The starting design was a minibinder of two helices, modelled against a DUF4442 domain-containing protein from Actinomycetota.

Target: MPNVDFDAIAKGMAMAVPFVGYLGIEIEEISAGEATVVLPRRNELTNHVGSQHAGALFTVAETASGAAFVAAFAVRMGDVTPLARSAEIEFLKIASGAITASAKLGVDAAEALAILDAEGKVEFPCEVELSDKSGTVVATATVGWHVRLKDPSPV

Starting design: NELIEELEEELEANEEELEELAEGFIEKMEEMEENGTQDDPDKRWQLYAMFAQVMMTYNKIKRIERRIKALQ

The two are predicted to dock like this:
Amino acid sequence: MPNVDFDAIAKGMAMAVPFVGYLGIEIEEISAGEATVVLPRRNELTNHVGSQHAGALFTVAETASGAAFVAAFAVRMGDVTPLARSAEIEFLKIASGAITASAKLGVDAAEALAILDAEGKVEFPCEVELSDKSGTVVATATVGWHVRLKDPSPV
Amino acid sequence: NELIEELEEELEANEEELEELAEGFIEKMEEMEENGTQDDPDKRWQLYAMFAQVMMTYNKIKRIERRIKALQ
């Protein structure tokens, strides 16, 4: 295994998205259009009954959606202006302990890039399932992404 | 085993790539701190994209390692 300073990488991720770093959210797995992200159990993140605060659940869902998006568009990030234009979350069950958010873009990454190139913009949903340690789905979310090519480049 | 040898070569190539990606990520982070551009949205998106590339390569390495172990 290569000598990689993962503590430094975690600090850089907190620079990129400070609120994610503040909550201690960790990106566990990531591939083009998919991501698995973990919200830790911390006393500071609990609600008045000791389960995960609804705001923390929303944040981990949005983070998983963003990771799935960034992975799909990674090599084009300099060319685009992305926007998470909308988000919905439905709370289904009490969320105790660490929560895993699993995100999947509702479009094939190559197809989305082709539409972007042809039309200058593309939009698609990202679906997120939030599960507790036992695998029970405690919430679901949908994030609406809008991606536009930047203005004509001086290059 | 010819398959194991191919996987070990792929593993080594990805390990080299991970080192390069991680170094580039850290350099970008340090550049942003030095220039005071930590609040620049374009820089944050670029840093996030570089993070994603590091993690995708790391996940691929872990998958290759599991395949080699399963064949032994």
């Amino acid at each position: 295994m290569p000598n990689v300073d993962f503590d430094a990488i975690a600090k850089g991720m907190a620079m990129a998205v400070p609120f994610v770093g503040y909550l201690g959210i960790e990106i566990e797995e990531i591939s083009a259009g998919e991501a698995t992200v973990v919200l830790p159990r911390r006393n500071e993140l609990t609600n008045h009954v000791g389960s995960q605060h609804a705001g923390a659940l929303f944040t981990v869902a949005e983070t998983a959606s963003g990771a799935a998006f960034v992975a799909a568009f990674a090599v084009r990030m300099g060319d685009v202006t992305p926007l998470a234009r909308s988000a919905e979350i439905e709370f289904l069950k009490i969320a105790s302990g660490a929560i895993t958010a699993s995100a999947k873009l509702g479009v094939d990454a190559a197809e989305a890039l082709a539409i972007l190139d042809a039309e200058g913009k593309v939009e698609f949903p990202c679906e997120v399932e939030l599960s507790d340690k036992s695998g029970t789905v405690v919430a679901t979310a949908t994030v609406g992404w809008h991606v536009r090519l930047k203005d004509p480049s001086p290059v | 085993n010819e398959l194991i040898e191919e996987l070990e070569e792929e593993l080594e190539a990805n390990e080299e790539e991970l080192e390069e990606l991680a170094e580039g990520f850290i350099e970008k982070m340090e550049e942003m701190e030095e220039n005071g551009t930590q609040d620049d949205p374009d820089k944050r998106w670029q840093l996030y994209a570089m993070f994603a590339q590091v993690m995708m390569t790391y996940n691929k390495i872990k998958r290759i390692e599991r395949r080699i172990k399963a064949l032994q």

The binder's first helix ran along the target's N-terminal segment. Its second laid Trp45, Tyr48 and Phe51 on a largely nonpolar surface and reached the strand around target Ile30. All structures and outcomes here are computational predictions, untested by experiment.

Against the target, the first variant, Ile26Leu with Tyr48Val, made for a worse predicted binder. Binder Tyr48 had touched target Met13, Val17, Gly66 and Val70 and hydrogen-bonded to the Ala67 backbone. Valine, short and without a hydroxyl, kept only Met13 and Val70. Leu26 added a contact, so position 48 seemed the likelier cause.

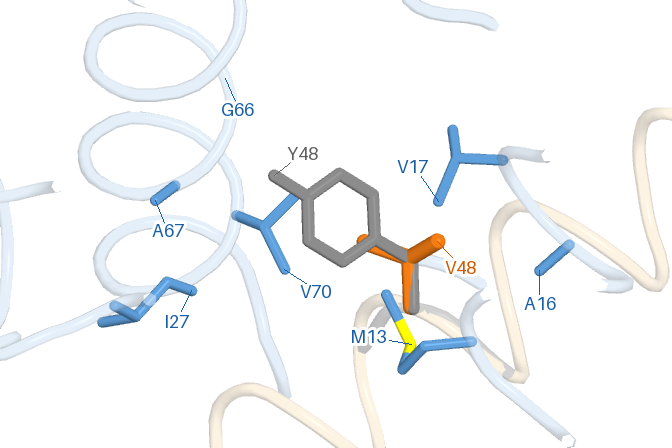
Tyr48Val near target Met13, Val17, Ala67 and Val70, with the old side chain gray, the new one orange and target residues blue. Only one of the repeated predictions is pictured each time, with dashes for its possible hydrogen bonds; the discussion ignores those that don't recur across predictions.

Computed against the current lead, Ile26Val with Ala52His was negative for binding. The smaller Val26 only grazed target Ala8 and Ile9. His52 reached target Ile27, Ile30 and Ala67, but put a polar ring among nonpolar groups, and binder Tyr48 lost its hydrogen bond.

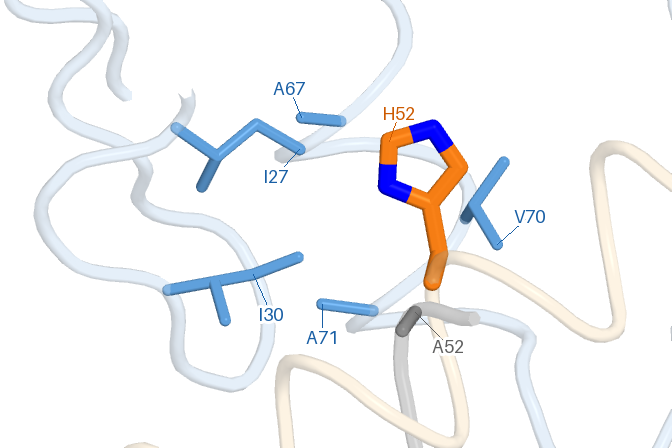
Ala52His beside target Ile27, Ile30, Ala67 and Val70.

Glu15Asp with Met56Glu was likely neutral for binding. The shorter Asp15 lost a hydrogen bond to target Met1. Glu56 traded contacts with target Ile30 and Ala71 for a hydrogen bond to the Ala32 backbone, perhaps an even exchange.

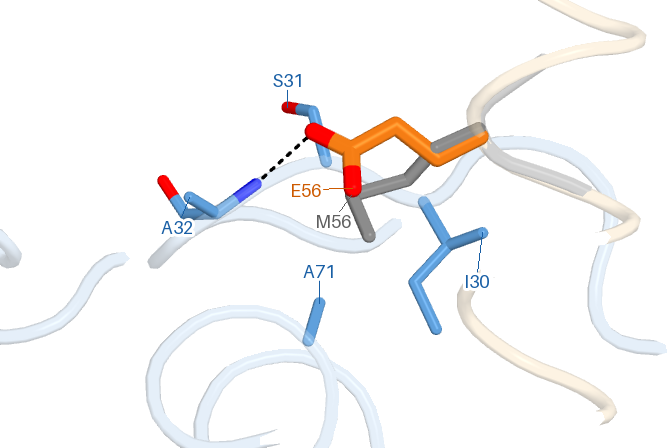
Met56Glu beside target Ile30, Ser31, Ala32 and Ala71.

With Tyr48His and Glu65Gln, the binder was predicted to underperform the current lead. Histidine, like valine, reached only target Met13 and Val70, suggesting that a smaller ring could not replace tyrosine. Binder position 65 had little target contact before or after.

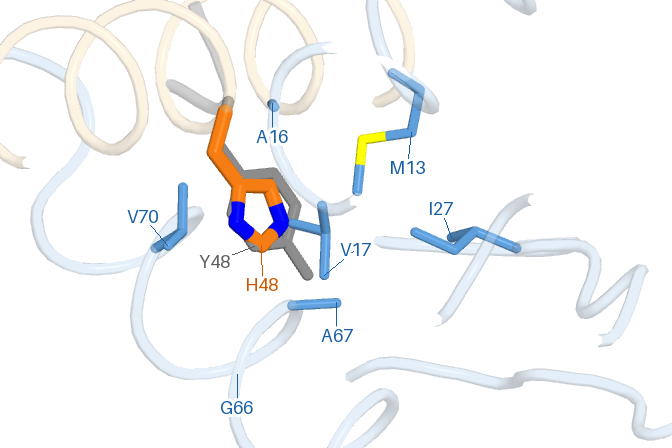
Tyr48His among target Met13, Val17, Ala67 and Val70.

Glu19Leu with Asn59Thr made for a better predicted binder and became the current lead. Leu19 offered target Pro2 a nonpolar neighbour in place of a charge. Thr59 kept the hydrogen bond to the target Ile30 backbone and also nestled against that residue, while binder Arg66 gained a salt bridge to target Glu29. Either mutation could have been responsible.

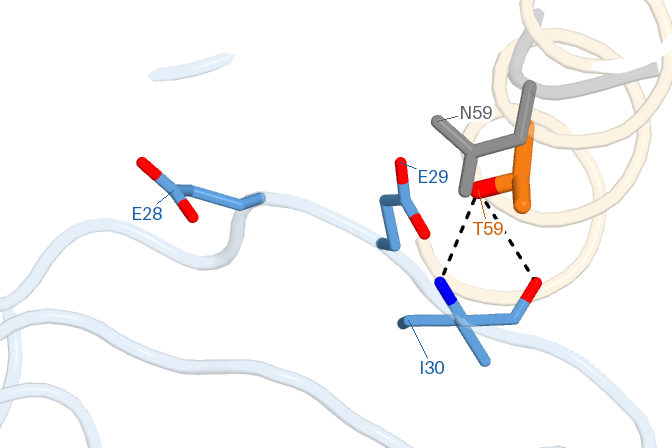
Asn59Thr beside target Glu28, Glu29 and Ile30.

The computed effect of Leu18Tyr, Tyr48Arg and Glu65Trp on binding was negative. Tyr18 kept leucine's partners, and Trp65 rested on target Met1. Arg48 lost target Met13 and the Ala67 hydrogen bond, and its charge probably suited this greasy site poorly.

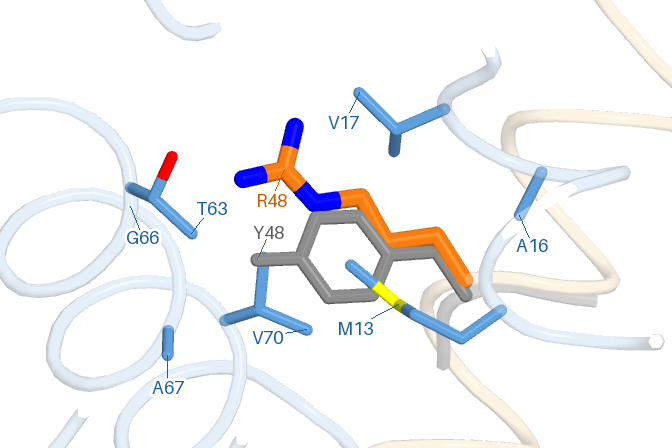
Tyr48Arg among target Met13, Val17, Ala67 and Val70.

Arg44Val with Arg63Lys was likely to be strongly detrimental to binding. The long Arg44 had lain across target Ala16 and Pro18, whereas valine only brushed Ala16. Lys63, despite keeping the charge, lost the salt bridge to target Glu29. Both losses may have mattered.

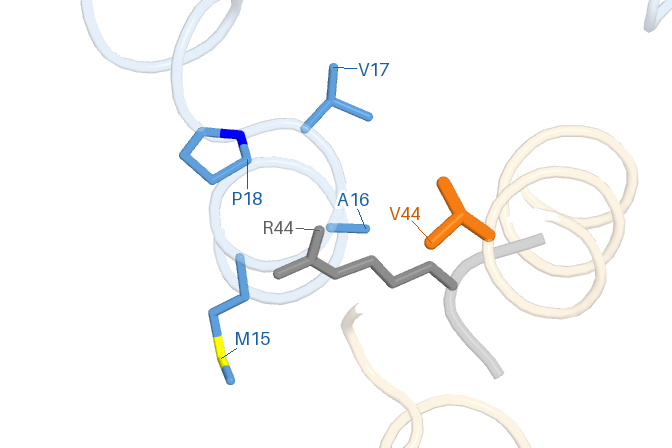
Arg44Val near target Ala16 and Pro18.

Carrying Phe25Val, Trp45Ser and Met56Val, the binder fell short of the current lead in prediction. All three side chains shrank. Val25 lost target Gly12, and Val56 lost target Ser31 and Ala71. Ser45 gave up tryptophan's contacts with target Phe69, Val70 and Pro82 and hardly reached Met77.

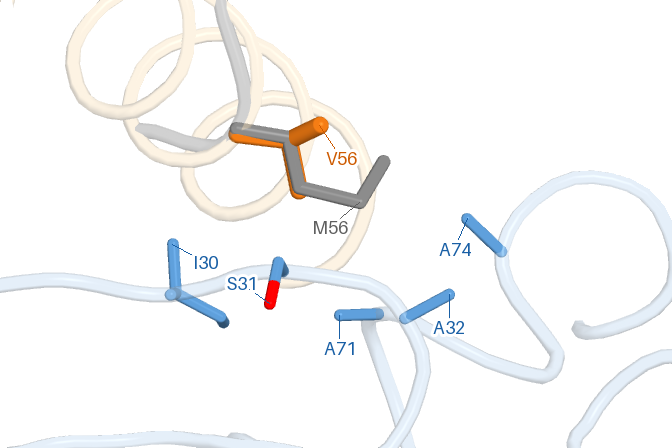
Met56Val near target Ile30, Ser31 and Ala71.

Leu18Glu with Arg44Phe made for a weaker modelled binder. Glu18 left target Pro2 and brought a charge beside the nonpolar Val4 and Phe6. Phe44 shifted from target Ala16 and Pro18 to Met13 and Val17, so like valine it failed to reproduce arginine's fit.

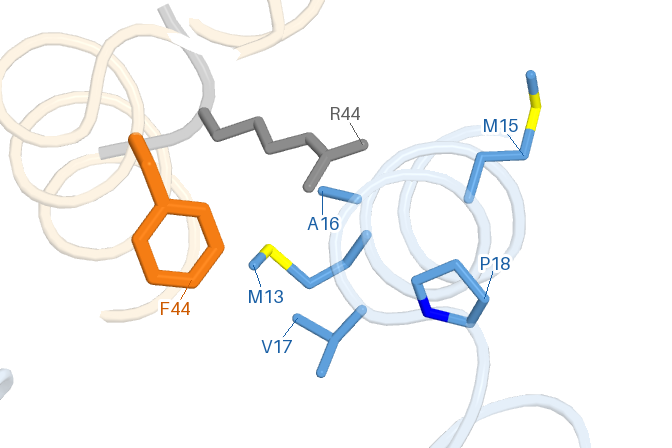
Arg44Phe near target Met13, Ala16, Val17 and Pro18.

Computed against the current lead, Leu47Trp with Phe51Ala was strongly negative for binding. Ala51 kept target Met13 but lost Ile9 and Ile27. Trp47 touched the same target residues as leucine, Gly12, Met15 and Ala16, though its bulk may have sat badly on that close helical face.

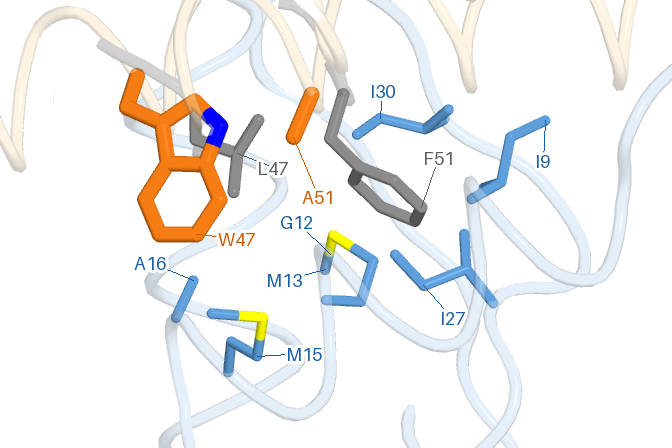
Leu47Trp and Phe51Ala near target Ile9, Gly12, Met13, Met15, Ala16 and Ile27.

Ala22Leu with Phe51Ala was likely neutral for binding. Ala51 shed the same contacts, but Leu22 moved from target Val4 to Ile9, which binder Val54 now also touched. Either this made up for the missing ring, or Trp47 had caused much of the previous drop.

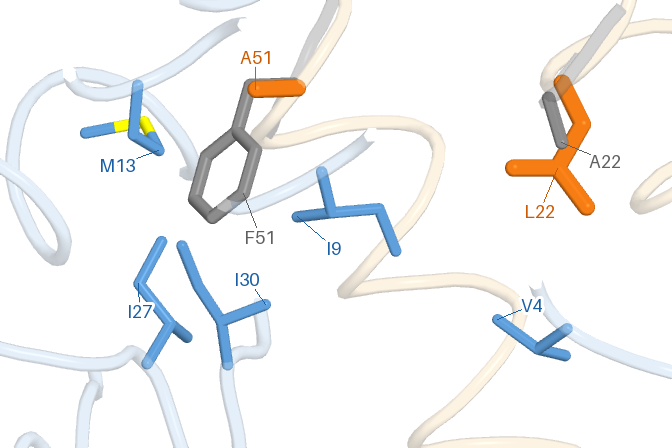
Phe51Ala and Ala22Leu near target Val4, Ile9, Met13 and Ile27.

With Trp45Met, Ala49Thr and Tyr58Arg, the binder was predicted to outperform the current lead, and replaced it. Met45 kept only target Met77, the larger Thr49 added target Ala74, and Arg58 retained tyrosine's partners, target Met1 and Phe6. The contacts did not readily explain the gain, but tryptophan at 45 was evidently dispensable in this combination.

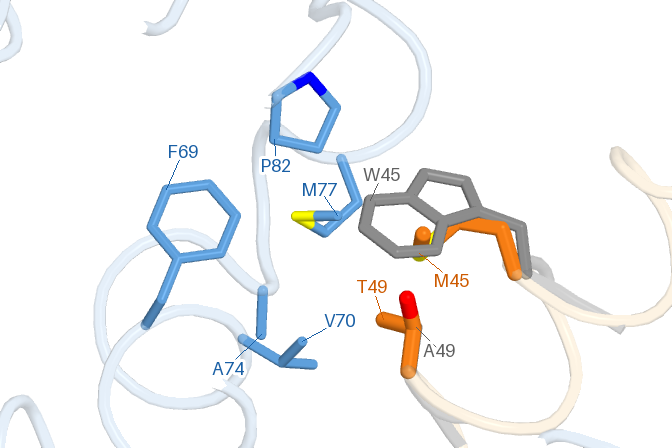
Trp45Met and Ala49Thr near target Val70, Ala74 and Met77.

Phe51Tyr with Ile61Val left predicted binding unchanged. Tyr51 held target Ile9, Met13 and Ile27 but lost Ile30, and the smaller Val61 still touched target Met1. Both were conservative changes that preserved most contacts.

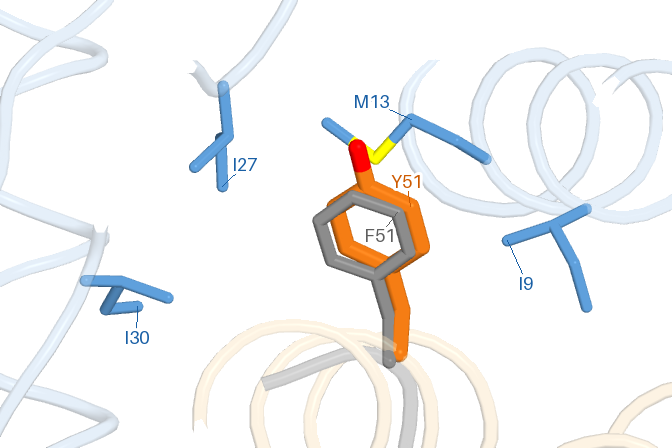
Phe51Tyr among target Ile9, Met13, Ile27 and Ile30.

The computed effect of Phe51Tyr with Ala52Val was positive, and this variant became the current lead. Where Ala52 had touched only target Val70, valine also reached Ile30 and Ala71, although binder Tyr48 lost its hydrogen bond. Since Tyr51 had just appeared in a neutral variant, Val52 probably supplied the gain, filling nonpolar space without histidine's bulk or polarity.

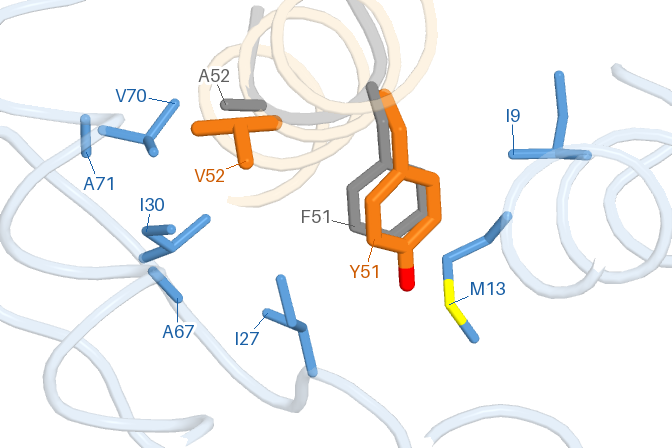
Phe51Tyr and Ala52Val among target Ile9, Met13, Ile27, Ile30, Val70 and Ala71.

Ile26Glu, Arg44Tyr and Thr49Glu were together likely detrimental to binding. Glu26 all but let go of target Ile9, and Glu49 lost target Val70 and Ala74, both setting a charge against nonpolar surface. Tyr44, like the earlier replacements there, missed target Pro18.

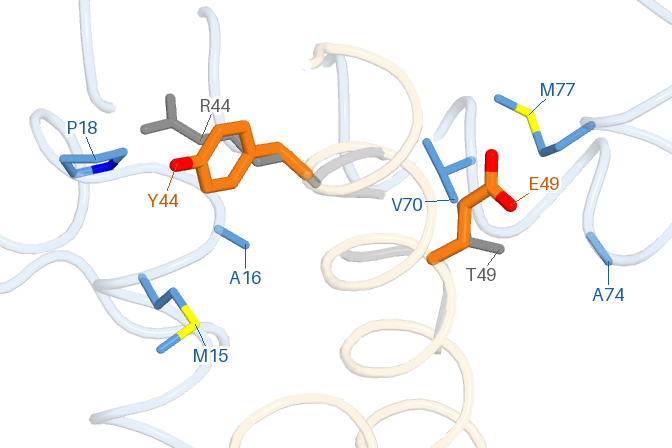
Thr49Glu and Arg44Tyr near target Ala16, Pro18, Val70, Ala74 and Met77.

With Glu15Asp, Glu33Asp and Lys62Arg, the binder was predicted to perform like the current lead. Asp15 still touched target Pro2, Asp33 drew back from target Met15, and Arg62 gained contact with target Met1 and a hydrogen bond to the Glu28 backbone. These peripheral changes may have cancelled out.

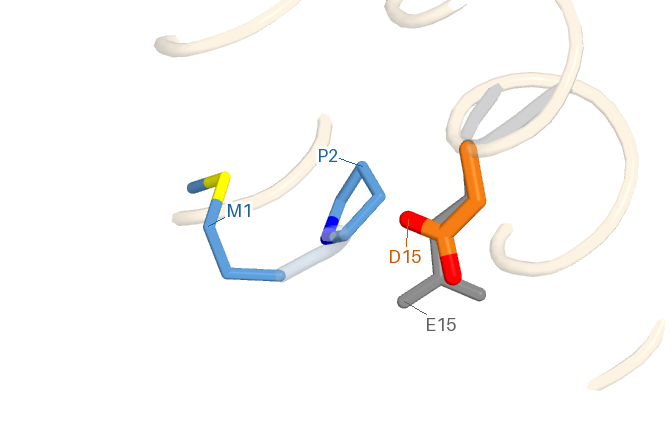
Glu15Asp beside target Met1 and Pro2.

The best design overall carried Glu19Leu, Trp45Met, Ala49Thr, Phe51Tyr, Ala52Val, Tyr58Arg and Asn59Thr. It was predicted to bind far better than the starting design, with a confidently modelled interface.

Final design: NELIEELEEELEANEEELLELAEGFIEKMEEMEENGTQDDPDKRMQLYTMYVQVMMTRTKIKRIERRIKALQ

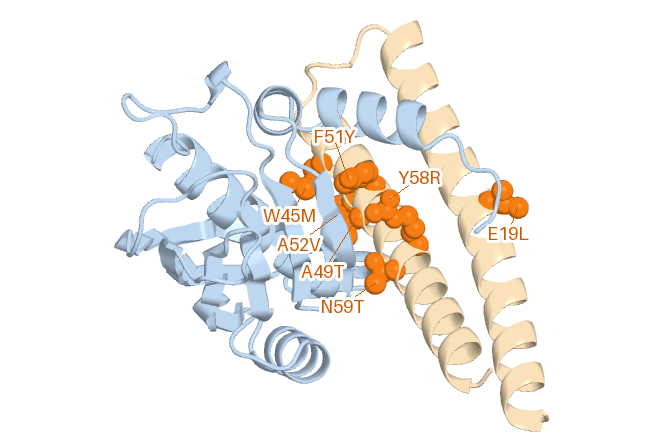
The final complex, with the target pale blue, the binder pale orange and side chains that differ from the start as orange spheres.

For this target, the predictions favored a largely nonpolar core on the binder's second helix. That meant tyrosine at 48 against target Met13, Val17 and Val70, leucine at 47, and compact, branched side chains at 49 and 52 by target Val70, Ala71 and Ala74. An aromatic ring suited 51, though alanine was tolerated alongside Leu22, and methionine sufficed at 45. On the first helix, nonpolar residues at 18, 19, 25 and 26 covered the target's N-terminal segment.

Around that core, the predictions favored Arg44 over target Pro18, Arg58 and Thr59 hydrogen-bonding to the backbone of target Ile27, Glu28 and Ile30, and Arg63 and Arg66 pairing with target Glu29. They argued against replacing binder Arg44 or Tyr48, putting tryptophan at 47 or histidine at 52, and placing acids at 18, 26 or 49, although each of these was tried only alongside other mutations.